Mutations in a minibinder against a Paracoccaceae gene transfer agent family protein

The target is a gene transfer agent family protein from Paracoccaceae.

Target sequence: MAHGDIAITLAGRGYALRPTFGAAREIERRTDFALAELCQVHRAGRLKYEEAATIIWAGAEAAGERFNVDDVAEAVFMVRITDPALREAIGLFLLALLWSPETARKKWLEETGAADPTG

Starting binder sequence: SLASTNPRFATVEGALERVDELIDKARRSAEEGADPEETYLDLLFDVELVGFLVFFQAGPDASIEFDRRAEARLRAL

A model of the two together, with the target as the first chain:
């Protein structure tokens, strides 16, 4: 996770989500939502499976992984959209995309007192 | 997991106390000469992060309530 990647395991498969502009652009293009809108949708419990899959897929593609987005969607379905680890990973990734990764990491540590989430 | 975070975010009231602290921090930064626009944008990010912490710990209904009440605080600035 040398680039501040967010890690998540879905249905037994590991994904590294790299917060790059390319990922942000692809997510906005495919979902037709601004990242700030996706944050609001997600925190309202209204994020759709296809949107979650797109977010995970785009992050993994940015990290150099080659996944079929439909396979990612199946993995999201298997753990359910309400899965706490999935909620957290998507939220942290969206925050990293919306703000600089360094700023997001710094503020996360300030609020949580926890270890670096990129661990 | 990072889920073992400060339990103050398990309630909307605890999270709003943090928002009040963050507003005070932003005001002090501006008084010390920080750029006002940059300070306000930084505050918005801080509040968004708190909203996510509420969402992770207390779910979407609490997150929605938090957003409404946090927005009211920010508009009062």
């Amino acid at each position: 996770m040398a680039h501040g990647d967010i890690a998540i395991t879905l249905a037994g498969r590991g994904y590294a989500l790299r917060p790059t502009f390319g990922a942000a652009r692809e997510i906005e293009r495919r979902t037709d939502f601004a990242l700030a809108e996706l944050c609001q949708v997600h925190r309202a419990g209204r994020l759709k499976y296809e949107e979650a899959a797109t977010i995970i897929w785009a992050g993994a593609e940015a990290a150099g992984e080659r996944f079929n987005v439909d396979d990612v969607a199946e993995a999201v379905f298997m753990v359910r959209i309400t899965d706490p680890a999935l909620r957290e990973a998507i939220g942290l990734f969206l925050l990293a995309l919306l703000w600089s990764p360094e700023t997001a990491r710094k503020k996360w540590l300030e609020e949580t007192g926890a270890a670096d989430p990129t661990g | 997991s990072l889920a073992s975070t400060n339990p103050r975010f398990a309630t909307v009231e605890g999270a709003l106390e943090r928002v009040d602290e963050l507003i005070d921090k932003a005001r002090r930064s501006a008084e010390e000469g920080a750029d006002p626009e940059e300070t306000y944008l930084d505050l918005l990010f801080d509040v968004e992060l708190v909203g996510f912490l509420v969402f992770f710990q207390a779910g979407p209904d609490a997150s929605i309530e938090f957003d409404r009440r946090a927005e009211a605080r920010l508009r009062a600035l």

All structures and binding outcomes described here are computed predictions, not measurements.

Step 1 combines L41I, F45V and F56S, and the binder probably binds no differently from the starting design, which remains the baseline. Binder F45 lies against target L95, W99, T103, A104 and K107, whereas valine reaches only W99 and K107. Serine at 56 keeps target R87 and E88 but gives up G91 and W108, and I41 makes no lasting contact. New packing elsewhere, including binder E48 on target W99, may offset the loss of the two rings.

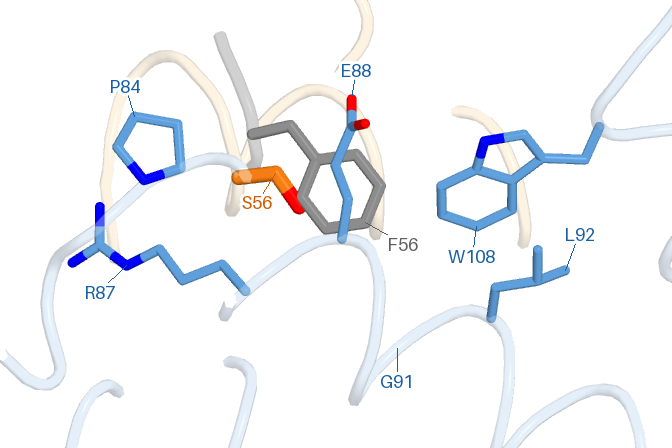
F56S beside target R87, E88, G91 and W108, with the old side chain gray, the new one orange and target residues blue. These views use one predicted model apiece and draw its polar contacts as dashes; the text goes by what most predictions agree on, which may be fewer bonds.

Step 2 introduces V50I, G51M and P60L, which together are predicted to be severely detrimental to binding. No reliable complex emerges. In the baseline, binder V50 and G51 only graze target E111 and R43, while P60 rests on target A44 and G45. All three replacements add bulk, so crowding is plausible, but no single mutation can be blamed.

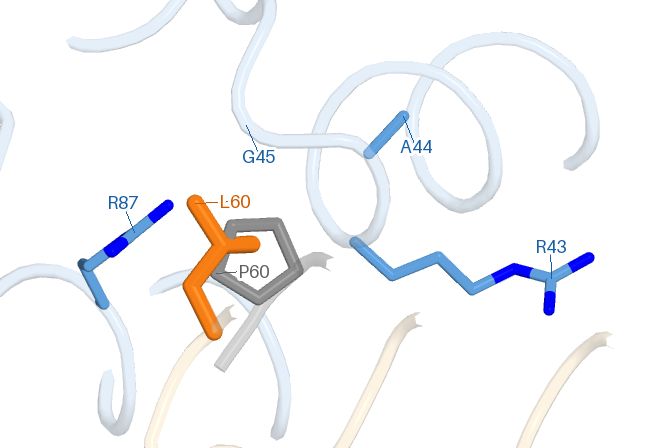
P60L near target R43, A44, G45 and R87.

Step 3, F55H, gives a large loss in predicted affinity. Binder F55, in helix 2, lies against target H42, R43 and R87. Histidine keeps all three neighbors and adds hydrogen bonds to the H42 backbone and to R87. The site therefore seems to value a nonpolar ring against these long side chains more than additional polar bonds.

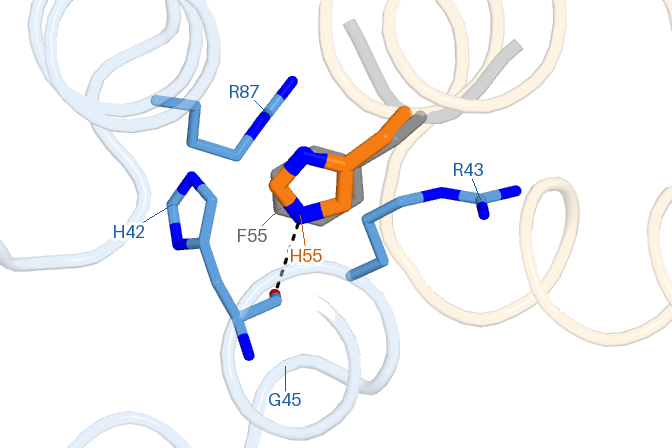
F55H among target H42, R43, G45 and R87.

Step 4 makes D46S, and binding appears enhanced in the model. The salt bridge from binder position 46 in helix 2 to target K107 becomes a hydrogen bond. Binder D42, already paired with K107, adds a backbone hydrogen bond to it, and binder L53 reaches target T112. A neutral serine may suit this spot because target E110 and E111 lie nearby and could repel aspartate. D46S joins the baseline.

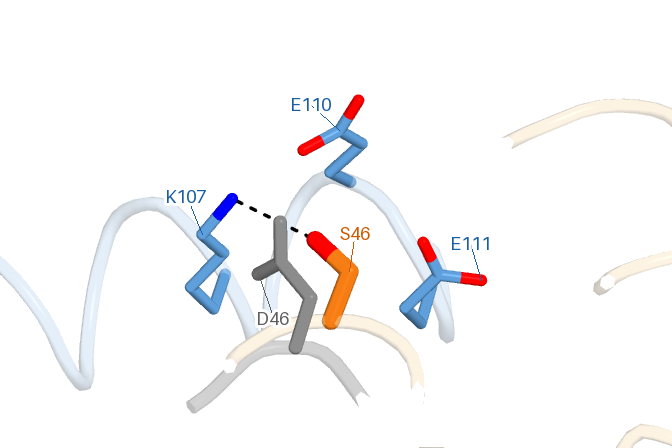
D46S beside target K107, E110 and E111.

Step 5, F52V, is predicted to weaken binding greatly, and the binder has no dependable placement on the target. Binder F52 extends from helix 2 to target C39, R43, G91 and L95. Because glycine has no side chain, G91 presumably leaves a hollow that a phenyl ring can fill and valine cannot.

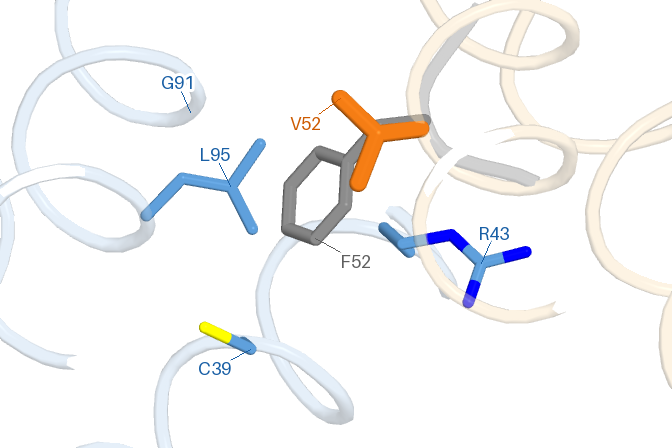
F52V laid onto the earlier design's pose, with target C39, R43, G91 and L95.

Step 6 combines G51K, F52E and S63E, which in this model leave the binder far worse at binding the target. No trustworthy pose is found. In the baseline, the binder's G51 backbone and S63 both hydrogen-bond to target R43. Lysine would bring a like charge toward that arginine, and glutamate at 52 would put a charge in a largely nonpolar site, although these effects are not separated.

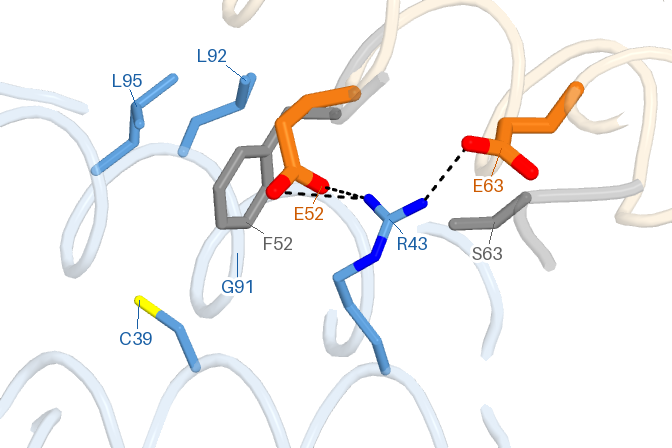
F52E and S63E near target C39, R43, G91, L92 and L95.

Step 7 makes F56Y, and the binder probably binds much more weakly than the baseline. Binder F56 covers target E88, G91 and L92. Tyrosine hydrogen-bonds to E88 but loses the other two. Since the smaller serine was tolerated among the mutations of step 1, the likely difficulty is fitting a lengthened ring rather than polarity alone.

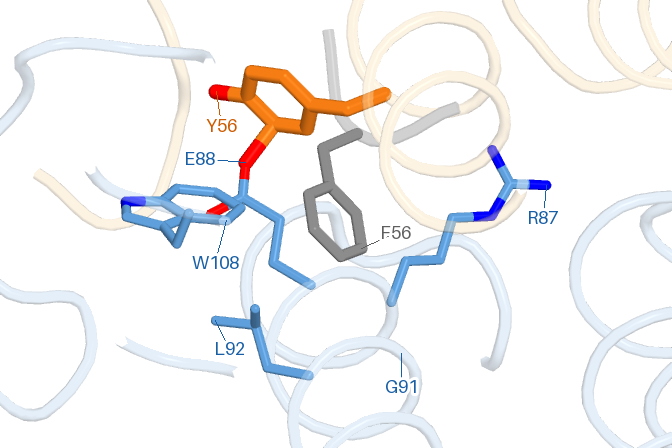
F56Y beside target R87, E88, G91, L92 and W108.

Step 8, L49M, is predicted to be neutral for binding. Binder L49 sits in helix 2 against target W99, K107, W108 and E111. Methionine retains these and adds L95, while the backbone hydrogen bond from binder D42 to target K107 disappears. Either hydrophobic side chain seems adequate, and the baseline keeps leucine.

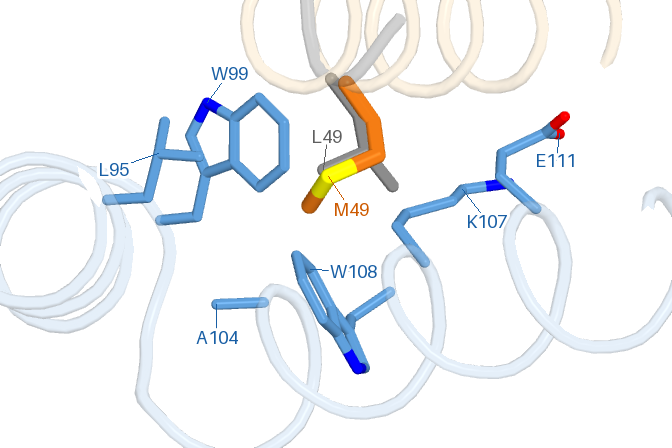
L49M among target L95, W99, A104, K107, W108 and E111.

Step 9, L53V, brings a steep drop in predicted affinity. Valine still touches target W108 and T112, as binder L53 does, but the neighboring binder L49 loses target W99 and E111, and binder D42 loses its backbone bond to target K107. The shorter, beta-branched residue may alter how helix 2 sits on the target.

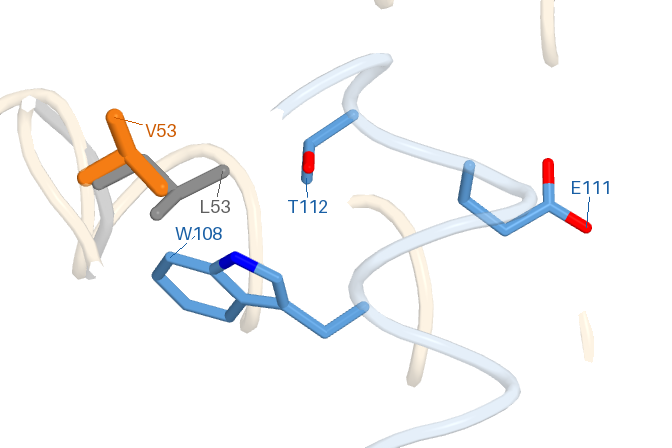
L53V beside target W108, E111 and T112.

Step 10 makes I64V, and modelled binding appears enhanced. Both residues rest on target A44 from binder helix 3, and the only new contact is binder F45 against target W99. Removing a methyl group might let the binder settle more comfortably, but the contacts do not establish a cause. I64V is carried forward.

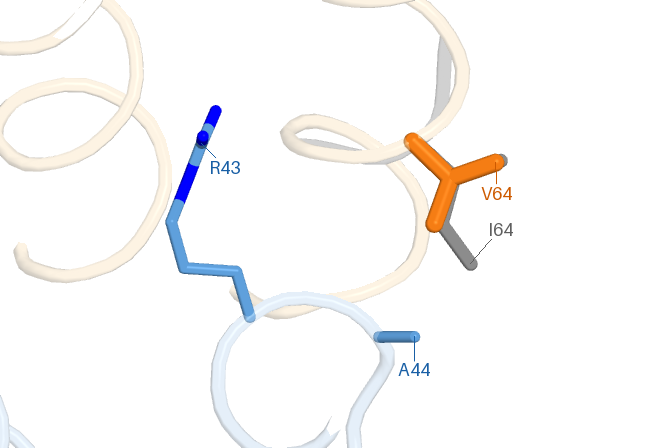
I64V beside target R43 and A44.

Step 11, K25R, has essentially no effect on predicted binding. Binder K25, in helix 1, has no persistent partner on the target. Arginine forms a salt bridge with target E110 but also approaches the positive target K107, so attraction and repulsion may cancel. The baseline is unchanged.

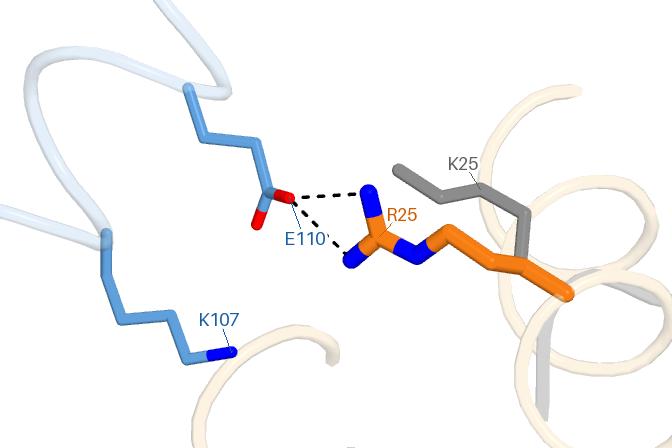
K25R near target K107 and E110.

Step 12 combines S1G, F45A and F55N, which in this model leave the binder far poorer at binding. Glycine loses the hydrogen bond from binder S1 to target E88, and alanine at 45 keeps target W99 but not T103. Asparagine at 55 trades ring packing for hydrogen bonds to target R43 and R87, while binder G51 and S63 each lose a bond to R43. This resembles F55H, although the other mutations may contribute.

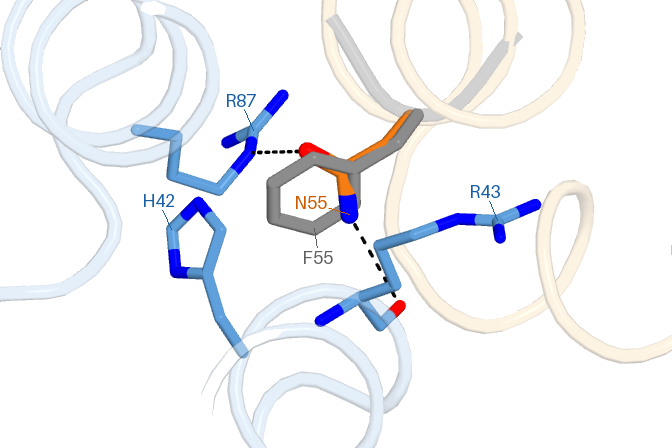
F55N beside target H42, R43 and R87.

Step 13 makes G59K, and the binder is probably much weaker than the baseline. Binder G59 lies in the loop between helices 2 and 3, just brushing target R87. Lysine finds no stable partner, and binder P60 loses target A44. The turn may need glycine's backbone freedom, and a positive charge near R87 could add a penalty.

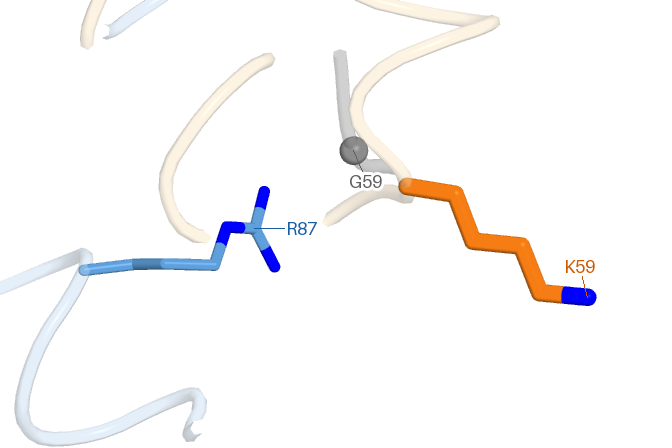
G59K near target R87.

Step 14 introduces L2I, F52G and P60E, a set predicted to be strongly detrimental. The model cannot place the binder with confidence. In the baseline, binder L2 only skims target A114, and P60 lies against target A44, G45 and R87. Removing the F52 side chain could suffice, given F52V, but its effect is not isolated here.

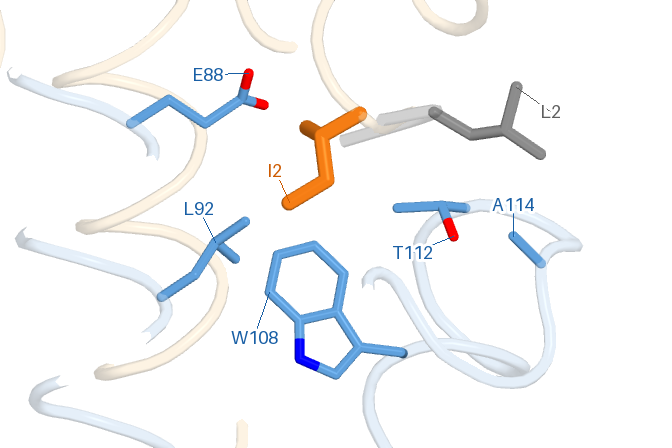
L2I laid onto the earlier design's pose, with target E88, L92, W108, T112 and A114.

Step 15, R18Y, gives a loss in predicted affinity. Binder R18 reaches from helix 1 to form a salt bridge with target E111. Tyrosine still lies against E111 and hydrogen-bonds to it, while binder L49 loses target W99. The charge pair apparently contributes something that a neutral hydroxyl does not replace.

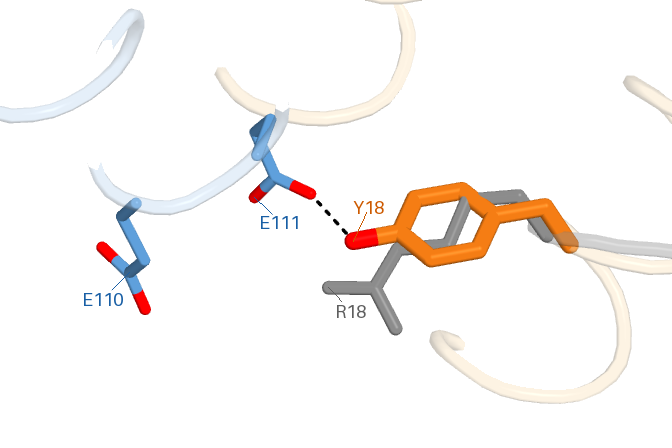
R18Y beside target E110 and E111.

Step 16 makes F52T, and binding appears diminished in the model. Threonine retains target L95 but no longer reaches C39, R43 or G91, again suggesting that this site needs a large side chain. The contacts do not explain why the loss is milder than with the similarly sized valine.

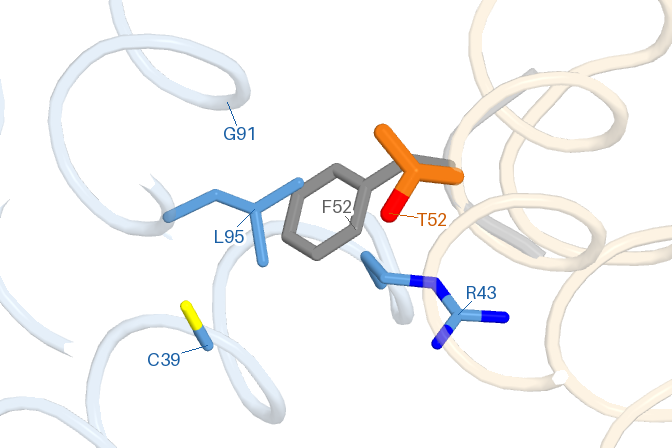
F52T among target C39, R43, G91 and L95.

Step 17 combines F9Y, E48V and V64I, which are predicted to weaken binding sharply. Binder Y9 gains hydrogen bonds to target E111, and V48 packs against target W99, while binder L49 loses that tryptophan. I64 still touches target A44 but reverses the favorable change of step 10. That reversal may explain part of the decline, and the roles of the other two remain unresolved.

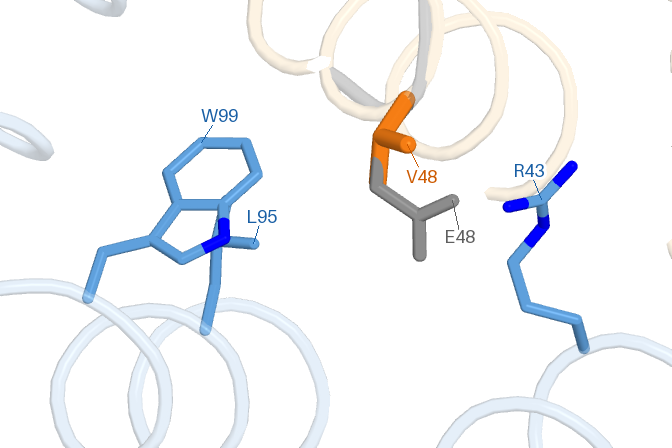
E48V near target R43, L95 and W99.

Step 18 introduces F45L, S46H and P60D, which in this model leave the binder worse at binding. Binder H46 hydrogen-bonds to target E111 instead of K107, and D60 gains a salt bridge with target R87. Binder L45 loses target T103, and binder D42 loses its backbone bond to target K107. The new polar pairs seem not to compensate for these losses.

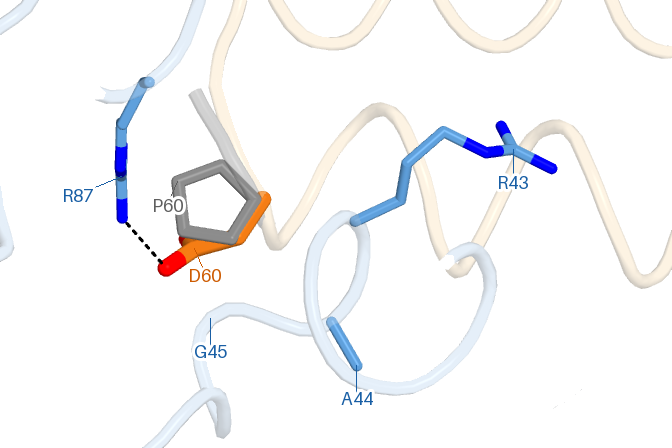
P60D beside target R43, A44, G45 and R87.

Step 19 combines T5S, K25R and Q57N, and the binder is probably stronger than the baseline. Binder R25 again pairs with target E110 near K107, and positions 5 and 57 make no lasting target contact before or after. Binder L2, however, now lies against target P84, A85 and E88. Since K25R alone was neutral, T5S or Q57N may help indirectly, perhaps by repositioning the N-terminal loop. All three are carried forward.

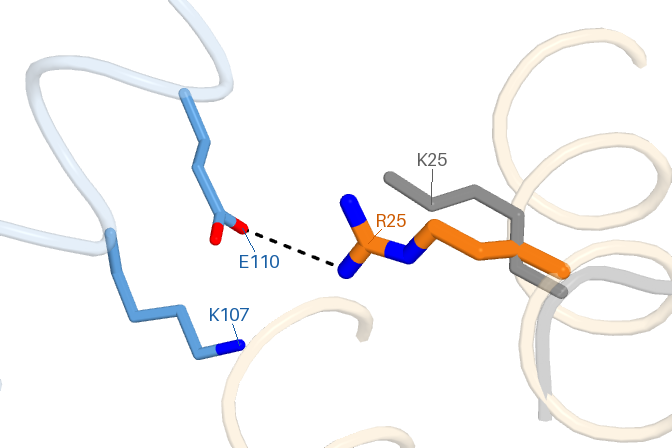
K25R beside target K107 and E110.

The best design overall carries T5S, K25R, D46S, Q57N and I64V. It is predicted to bind far better than the starting design, and its interface is modelled with confidence.

Final binder sequence: SLASSNPRFATVEGALERVDELIDRARRSAEEGADPEETYLDLLFSVELVGFLVFFNAGPDASVEFDRRAEARLRAL

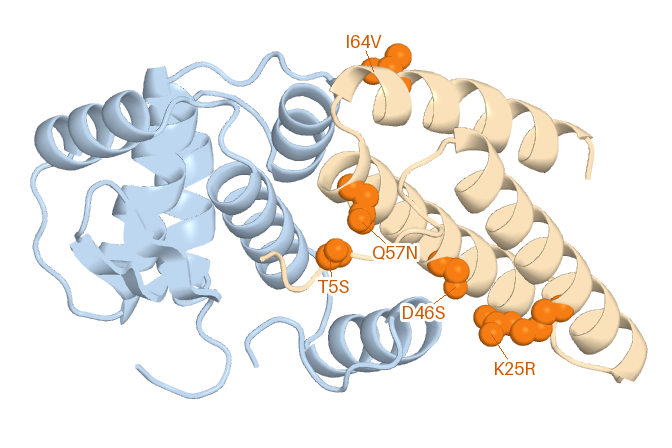
The final complex, with the target pale blue, the binder pale orange and side chains that differ from the start as orange spheres.

The predictions favor a hydrophobic face on binder helix 2. Its clearest requirements are phenylalanine at 52 against target C39, R43, G91 and L95, phenylalanine at 55 against target H42, R43 and R87, and leucine at 53 against target W108 and T112. Binder position 49 accepts leucine or methionine. The binder's F45 and F56 also cover the target, but appear more tolerant of shrinking, to valine and serine in the one combination that held level.

Around this core, the predictions favor binder R18 paired with target E111, a small neutral serine at 46 beside target K107, valine at 64 on target A44, and glycine in the turn at 59. The best design also retains binder D42 against target K107, and binder G51, S63 and D67 around target R43. The predictions argue against shortening binder 52 or 53, making 55 polar, placing tyrosine at 56 or lysine at 59, and generally trading nonpolar packing for extra hydrogen bonds.